Fitting a helical minibinder to a DUF4136 domain

A tryptophan lies on a β-strand of our target, a DUF4136 domain-containing protein from Pseudomonadota. Its indole ring offers a broad, flat surface in an otherwise largely polar site, where several glutamates share the strands with an arginine, a glutamine and a tyrosine. We follow a 74-residue minibinder as a script edits it, with each round made on the best design so far, the incumbent. All structures and binding outcomes here are computed, and none has been measured.

The target sequence is: MASICATVSACSTSLVVNADFPVPLVDPLPVRVGFLFDETFSTYAHEEKIPQQASYSIQIGEANVSLLSQLFTSMFVAAEPVVTLPLESAEQGRLDAVIKPELERFEFDVPIQRTDQFVEVWMQYQLRLYETDGQLIAEWPVTGYGKAEHGNRGAALNRAAVVAMREVGAEISTEFSAQPAVEYWLEEKQNESALSSDAGRNN

The starting binder sequence is: MTEKERHERIVFKTLRKLNRELPDSDDDDAGGPRPGESPEDYAARVARGAEGLSPEARSAFRFVNTLLERIRRL

Backbone model:
Amino acid sequence: MASICATVSACSTSLVVNADFPVPLVDPLPVRVGFLFDETFSTYAHEEKIPQQASYSIQIGEANVSLLSQLFTSMFVAAEPVVTLPLESAEQGRLDAVIKPELERFEFDVPIQRTDQFVEVWMQYQLRLYETDGQLIAEWPVTGYGKAEHGNRGAALNRAAVVAMREVGAEISTEFSAQPAVEYWLEEKQNESALSSDAGRNN
Amino acid sequence: MTEKERHERIVFKTLRKLNRELPDSDDDDAGGPRPGESPEDYAARVARGAEGLSPEARSAFRFVNTLLERIRRL
């Protein structure tokens, strides 16, 4: 009997989530918003070892930045990246608020059993809207779910993640103004704009 | 497997991971849901064991509660 058993190679799956996200066809809200992607968000990677299957490294941050940069640019009459909160004085005059997403949780499942035909992804984001001085206006969770037919493991996982992210984008665009605190804030900004529109037009 | 059952599976996975990390988790109930236990009842039982929630535990319960609401719509 050989003393050396069959070596169990550690399987590893390394994926960088990548897709072209569609530009939403929405009427932009009449507010100017900075979007703040901190380092944790923009470099987000999910690491998980599943015993007797594989170690997974799933990089999501770049796809998140791509999705949400494009989404926020379409949702607001003006949107730009910002790097700090509170905003510096010049930015405070140019912007009405800052939105800061967080990817709170990423979960996935790759089938081991042949009877389960789908790779699945669940994602939850926390969205936070701030005044330009850093005071919180609103926060709410947004979820997405995606599944893809089992096949090439990396490609199926990428496809499932992209489906989940597209659902997140759709939910953000439809739920933003439905949040009570956001709805109140939007009404405030529309009233301010109406009162100061003639004064703000010169230059 | 239905979409509801898939969501329930990830809810149970999340709660099981959290329950493993709780102090004094070596009793019979610490391993997982009881036969036939709903995801809502399991979540409540794990929450009772989580004295003074850490930031990670609070995030896990937010995720679970969001998924439970989605399950209710399915």
């Amino acid at each position: 009997m050989a003393s050396i058993c069959a070596t169990v190679s550690a399987c590893s799956t390394s994926l960088v989530v990548n897709a072209d996200f569609p530009v939403p066809l929405v009427d932009p809200l009449p507010v100017r918003v900075g979007f703040l992607f901190d380092e944790t968000f923009s470099t987000y990677a999910h690491e998980e070892k599943i015993p007797q299957q594989a170690s997974y490294s799933i990089q999501i941050g770049e796809a998140n930045v791509s999705l949400l940069s494009q989404l926020f640019t379409s949702m607001f009459v003006a949107a730009e990246p910002v790097v700090t909160l509170p905003l510096e004085s010049a930015e405070q005059g140019r912007l009405d608020a800052v939105i800061k997403p967080e990817l709170e949780r990423f979960e996935f499942d790759v089938p081991i059993q042949r009877t389960d035909q789908f790779v699945e992804v669940w994602m939850q984001y926390q969205l936070r809207l701030y005044e330009t001085d850093g005071q919180l206006i609103a926060e709410w969770p947004v979820t997405g779910y995606g599944k893809a037919e089992h096949g090439n493991r990396g490609a199926a996982l990428n496809r499932a993640a992209v489906v989940a992210m597209r659902e997140v984008g759709a939910e953000i665009s439809t739920e933003f103004s439905a949040q009570p605190a956001v709805e109140y804030w939007l009404e405030e900004k529309q009233n301010e704009s109406a009162l100061s529109s003639d004064a703000g037009r010169n230059n | 497997m239905t979409e509801k059952e898939r969501h329930e599976r990830i809810v149970f996975k999340t709660l099981r991971k959290l329950n493993r990390e709780l102090p004094d988790s070596d009793d019979d109930d610490a391993g997982g849901p009881r036969p036939g236990e709903s995801p809502e009842d399991y979540a409540a039982r794990v929450a009772r064991g989580a004295e003074g929630l850490s930031p990670e535990a609070r995030s896990a319960f937010r995720f679970v509660n969001t998924l439970l609401e989605r399950i209710r719509r399915l």

The binder meets the target with helices 1 and 3. At the start, its H7, I10, F63 and L67 gather around the target's tryptophan, W122. Basic side chains along helix 1 pair with the target's acidic residues, while helix 3 reaches from target E104 and R105 across to T143 and E167.

Round 1 makes the edit R6P in helix 1. The binder's R6 lies against target E120 and forms a salt bridge with it, though it also sits near the positive charge of target K147. For the R6P variant, the predicted strength of binding shrinks, and the starting design remains the incumbent. Proline only grazes E120. Binder R9 and I10 pick up contacts, but K13 and E56 each lose a salt bridge. Losing the charge probably matters, and proline, which lacks a backbone NH, may also disturb the helix.

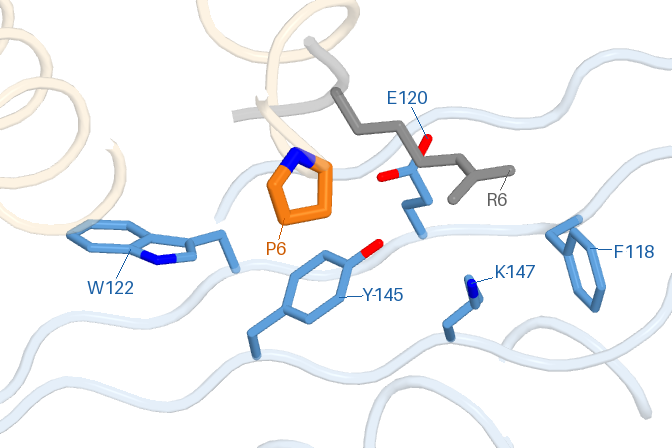
R6P is shown with target F118, E120, W122, Y145 and K147, with the old side chain in gray, the new one in orange and target residues in blue. Only one of the repeated predictions is pictured each time, with dashes for its possible hydrogen bonds; the discussion ignores those that don't recur across predictions.

Round 2 makes E56N in helix 3, where the binder's glutamate forms a salt bridge with target R105. With E56N, the binder is now predicted to bind the target more readily, and this design becomes the incumbent. N56 hydrogen-bonds to R105, with backbone taking part as well as side chain, and binder S59 gains a hydrogen bond to the same arginine. A well-placed network of neutral groups can apparently be worth more than a charge pair.

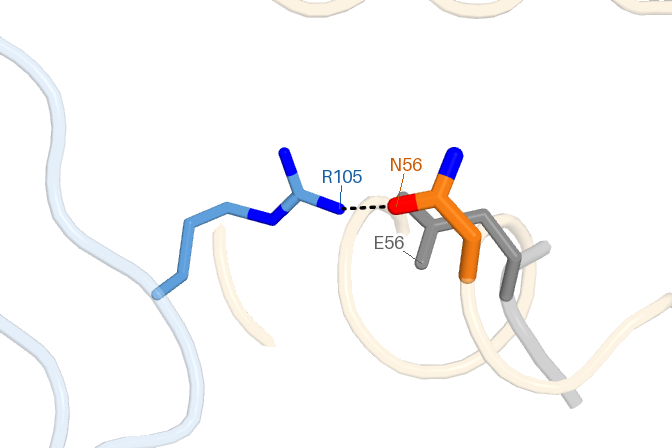
E56N is shown beside target R105.

Round 3 makes H7L in helix 1. The histidine hydrogen-bonds to target W122 and rests against both that ring and target Y145. Under H7L, modelled binding to the target is worse, so H7 stays. Leucine scarcely reaches W122, and binder E3 loses its contact with Y145. The likely lesson is that an aromatic patch does not suit just any hydrophobic group: histidine offers a flat face and a hydrogen bond, and leucine has neither.

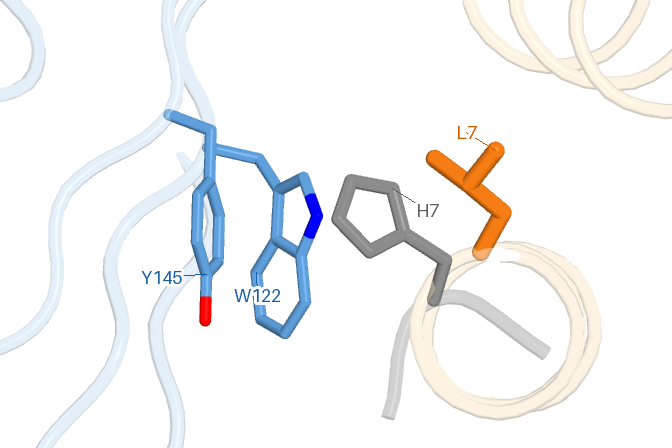
H7L is shown with target W122 and Y145.

Round 4 makes R6L. In the current incumbent, R6 forms salt bridges with target D116 and E120 and lies along F118 and E120. R6L is worth a look because it is predicted to impair binding, and it is not kept. Leucine still touches E120 but cannot pair with either acid, and binder H7 loses its hydrogen bond to W122. Since leucine is comfortable in a helix, the missing charge now looks like the cause shared with proline.

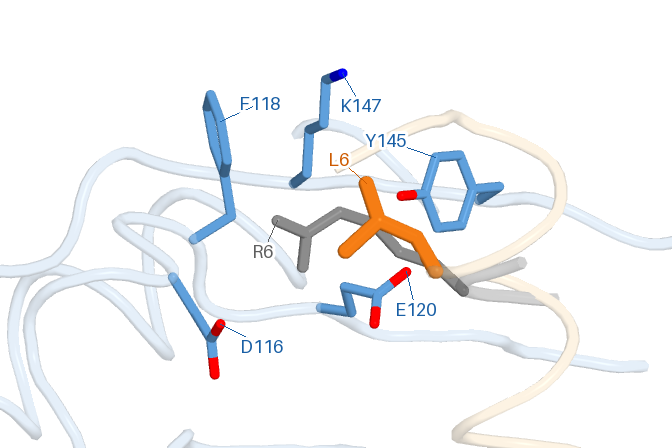
R6L is shown with target D116, F118, E120, Y145 and K147.

Round 5 makes R70L near the end of helix 3, where the arginine forms a salt bridge with target E167. For the R70L variant, the computed strength of binding persists at about the same level, and the incumbent stands. Leucine finds no lasting partner. Elsewhere, binder R6 gains a hydrogen bond to target Y145 while some packing is lost. The bridge to E167 seems to add little in this arrangement, or else its loss is offset.

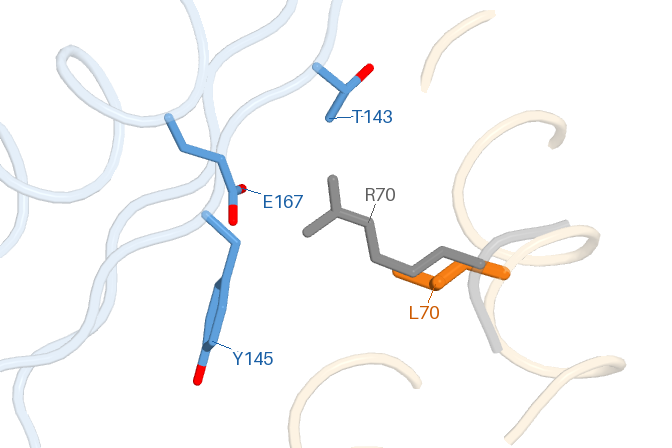
R70L is shown with target T143, Y145 and E167.

Round 6 makes R6M, replacing the arginine that pairs with target D116 and E120 and leans on F118. Under R6M, the binder is expected to bind the target far less readily, and R6 is retained. Methionine settles against target E120 and Y145, but binder H7 loses its packing with W122 and binder R9 its bridge to D116. Proline, leucine and methionine all remove a positive charge from an acidic patch, which plausibly explains their common direction. The contacts do not clearly say why methionine fares worst.

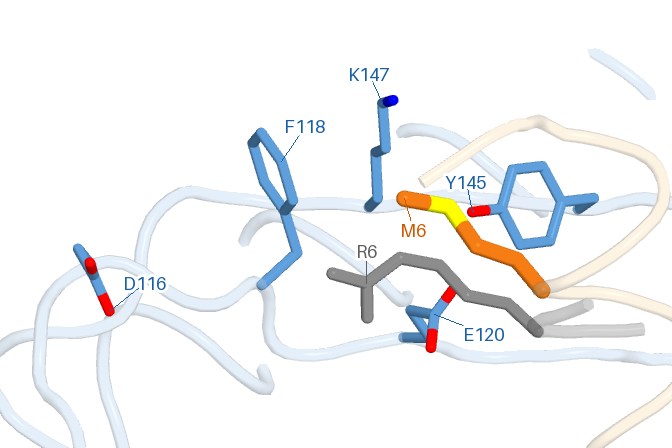
R6M is shown with target D116, F118, E120, Y145 and K147.

Round 7 makes I10R in helix 1, where the isoleucine sits against target E107 and W122. Under I10R, predicted binding is worse, and the edit is dropped. The arginine forms a salt bridge with target E48 and a hydrogen bond to the backbone of target F108, but the binder takes a different pose. Perhaps so long a side chain cannot fit without displacing the helix. Attractive new contacts have to be judged along with what happens to the whole interface.

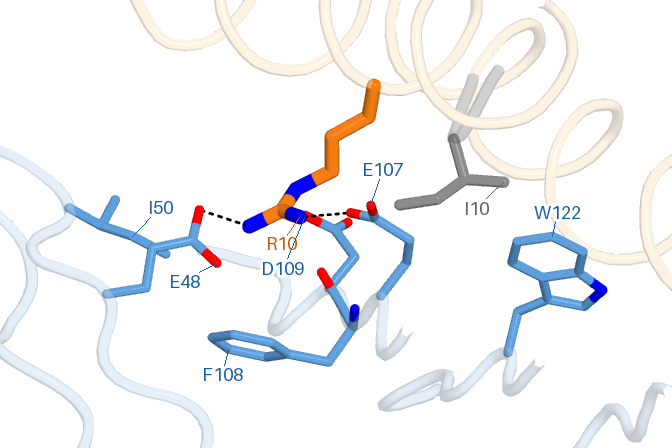
I10R is shown with target E48, I50, E107, F108, D109 and W122.

Round 8 makes G49R and R70K together. G49, in helix 2, has no lasting contact with the target, while R70 pairs with target E167. The pair is worth a look because it improves computed binding, and both edits enter the incumbent. Neither new side chain holds a steady contact in this model, and binder E3 loses touch with target Y145, so the contacts do not explain the gain. Replacing glycine might steady helix 2, and added positive charge might suit an acidic target, but neither edit can be credited alone.

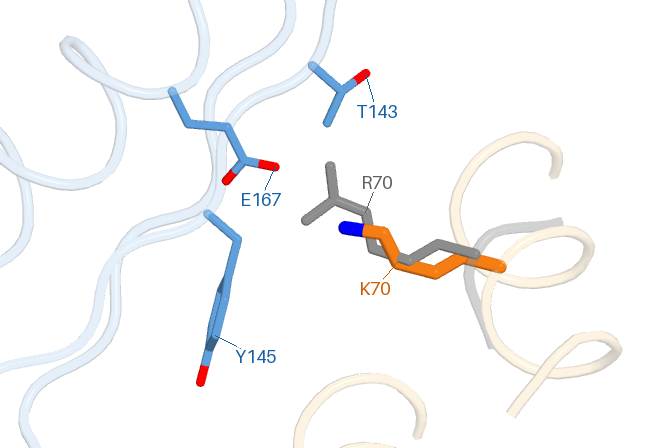
R70K is shown with target T143, Y145 and E167.

Round 9 makes F63W in helix 3. The phenylalanine nestles among target R105, E107, W122 and Q124. For the F63W variant, the predicted strength of binding shrinks sharply, and F63 stays. Tryptophan reaches target M123 and gives up E107. Binder L67 comes away from W122, and binder S59 trades its hydrogen bond with R105 for one with E104. The larger ring probably fits only by pushing its neighbours out of good positions.

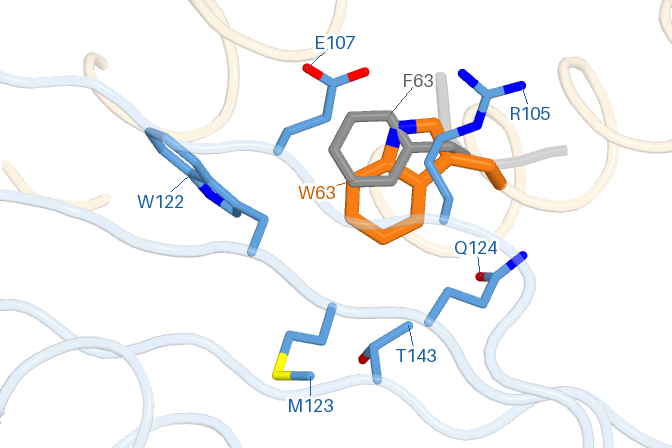
F63W is shown with target R105, E107, W122, M123, Q124 and T143.

Round 10 makes I10G, at the isoleucine that contacts target E107 and W122. With I10G, the binder is now modelled to bind the target more readily, and the edit is carried forward. Glycine itself hardly meets W122, but the pose shifts. Binder R6 gains a backbone hydrogen bond to W122 and lies against Y145, leaving both its partner E120 and the like charge of K147. Binder K13 also comes to rest on W122. Taken with I10R, this suggests that little bulk at position 10 lets helix 1 seat itself better, despite glycine's usual cost in a helix.

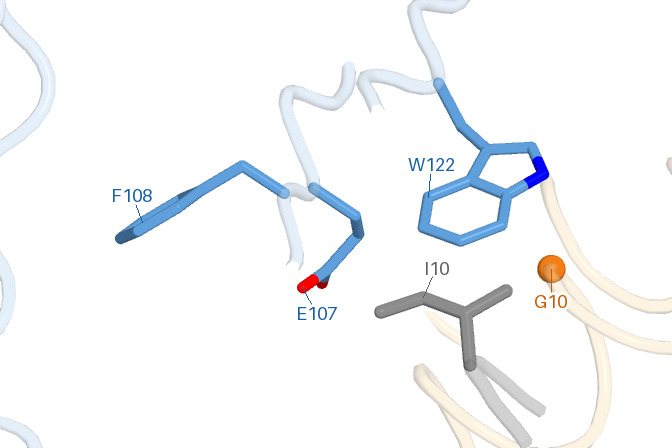
I10G is shown with target E107, F108 and W122.

Round 11 makes P55E in helix 3, at a proline with no persistent target contact. Under P55E, computed binding to the target is worse, and the proline stays. Glutamate makes no steady contact either, so the interface offers no explanation. Proline may help set the start of the helix next to N56, or extra negative charge may be unwelcome near this target.

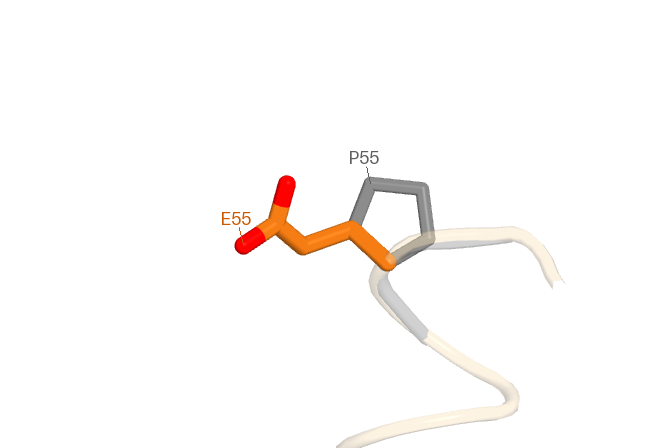
P55E is shown with no target residue close enough to be drawn.

Round 12 makes R9E and F63Y together. Binder R9 lies against target E120 and W122 and forms a salt bridge with E120, while F63 touches target R105, W122 and Q124. This pair deserves attention because it is predicted to impair binding severely, and neither edit is kept. E9 merely brushes W122, whereas Y63 keeps the ring's contacts and adds T143. The backbone hydrogen bonds linking binder R6 to W122 and binder K13 to F108 both disappear. Placing an acid near E120 is a natural suspect, but the tyrosine's hydroxyl could also contribute, and this round cannot separate them.

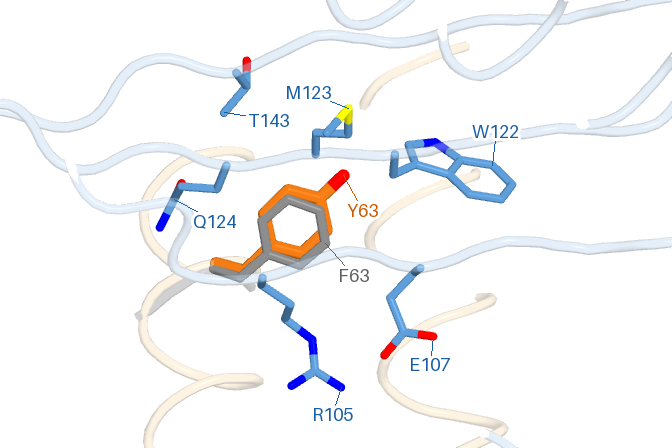
F63Y is shown with target R105, E107, W122, M123, Q124 and T143.

Round 13 makes R49N in helix 2, where the arginine has no steady partner on the target. For the R49N variant, the modelled strength of binding shrinks, so R49 remains. Asparagine has no partner either, and binder K13 even gains a salt bridge with target D109, leaving the result unexplained by contacts. Arginine may act through overall charge or helix stability, since it favors helices more than either asparagine or glycine does.

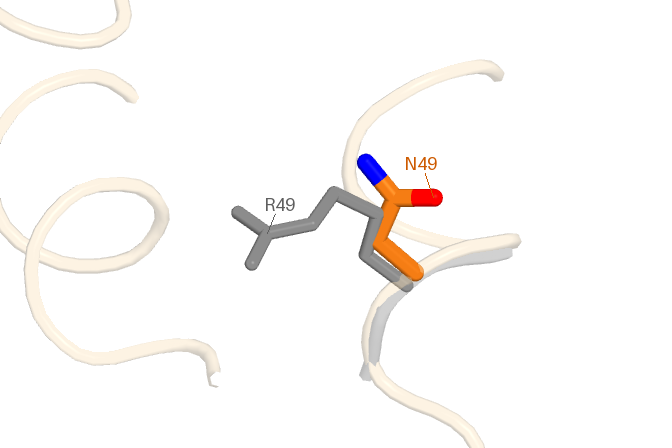
R49N is shown with no target residue near enough to appear.

Round 14 makes A60L in helix 3, where the alanine just skims target R105. With A60L, the binder is predicted to bind the target far less readily, and the incumbent is unchanged. Leucine presses against R105, and the backbone hydrogen bond between binder N56 and that arginine is lost. The added bulk likely crowds the polar network formed in round 2.

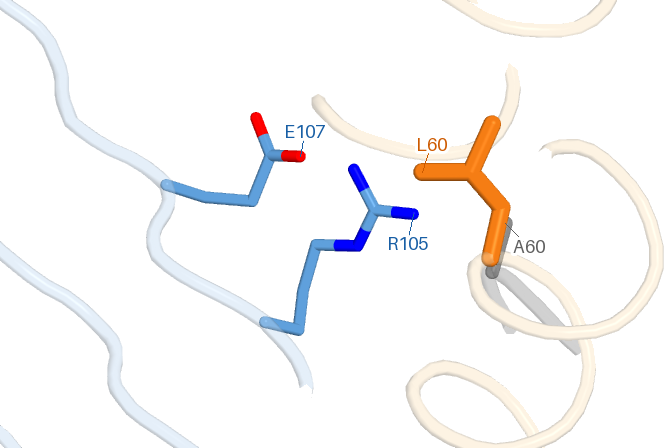
A60L is shown with target R105 and E107.

Round 15 makes K70I. In the incumbent's present pose, K70 rests on target T143 and forms a salt bridge with target E171. Under K70I, predicted binding to the target is worse, and K70 stays. Isoleucine makes only glancing contact with T143, binder K13 and K17 rearrange their contacts, and N56 loses its backbone hydrogen bond to R105. Leucine was tolerated here in round 5, so the value of a charge at this position may depend on the pose. Isoleucine's β-branched shape may also suit the helix less well.

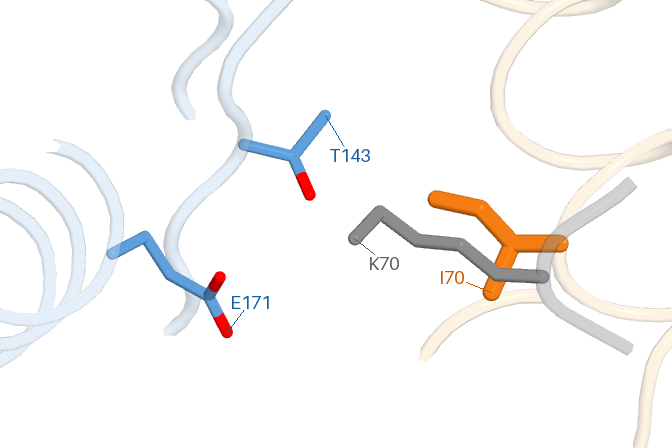
K70I is shown with target T143 and E171.

The best design is the incumbent from round 10, which carries I10G, G49R, E56N and R70K. It is predicted to bind far better than the start, and its interface is modelled with confidence.

Its sequence is: MTEKERHERGVFKTLRKLNRELPDSDDDDAGGPRPGESPEDYAARVARRAEGLSPNARSAFRFVNTLLEKIRRL

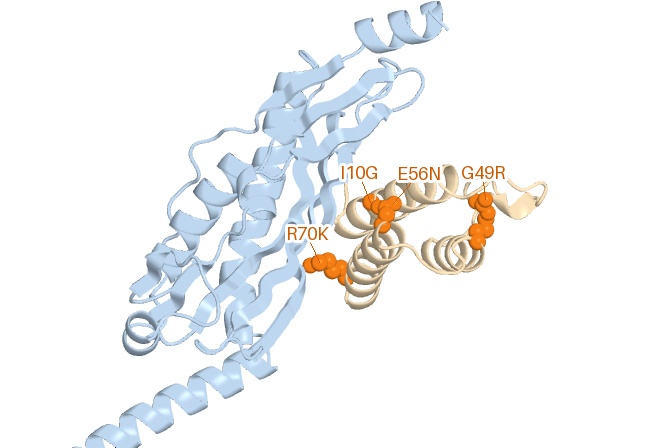
The whole final complex is shown with the target in pale blue, the binder in pale orange and the side chains that differ from the start as orange spheres.

Against this target, the predictions favor a binder that surrounds W122 and meets the nearby acids with long, basic side chains. On helix 1, R6 engages target W122 and Y145, R9 covers W122 while pairing with E120, K13 touches W122 and the F108 backbone, and K17 pairs with E48 and E107. Glycine is the best of the residues tried at position 10, and histidine is preferred to leucine at position 7, at least in the earlier pose.

On helix 3, they favor phenylalanine at 63, set among target R105, W122 and Q124, and small polar side chains at 56 and 59 to hydrogen-bond with R105, with alanine at 60 leaving them room. Binder R62 pairs with target E104, T66 hydrogen-bonds to Q124, and K70 reaches E171. Away from the interface, they prefer R49 and P55, for uncertain reasons. The changes they disfavor are nonpolar replacements for R6, extra bulk at 10, 60 or 63, isoleucine at 70, and an acid at 9 combined with tyrosine at 63.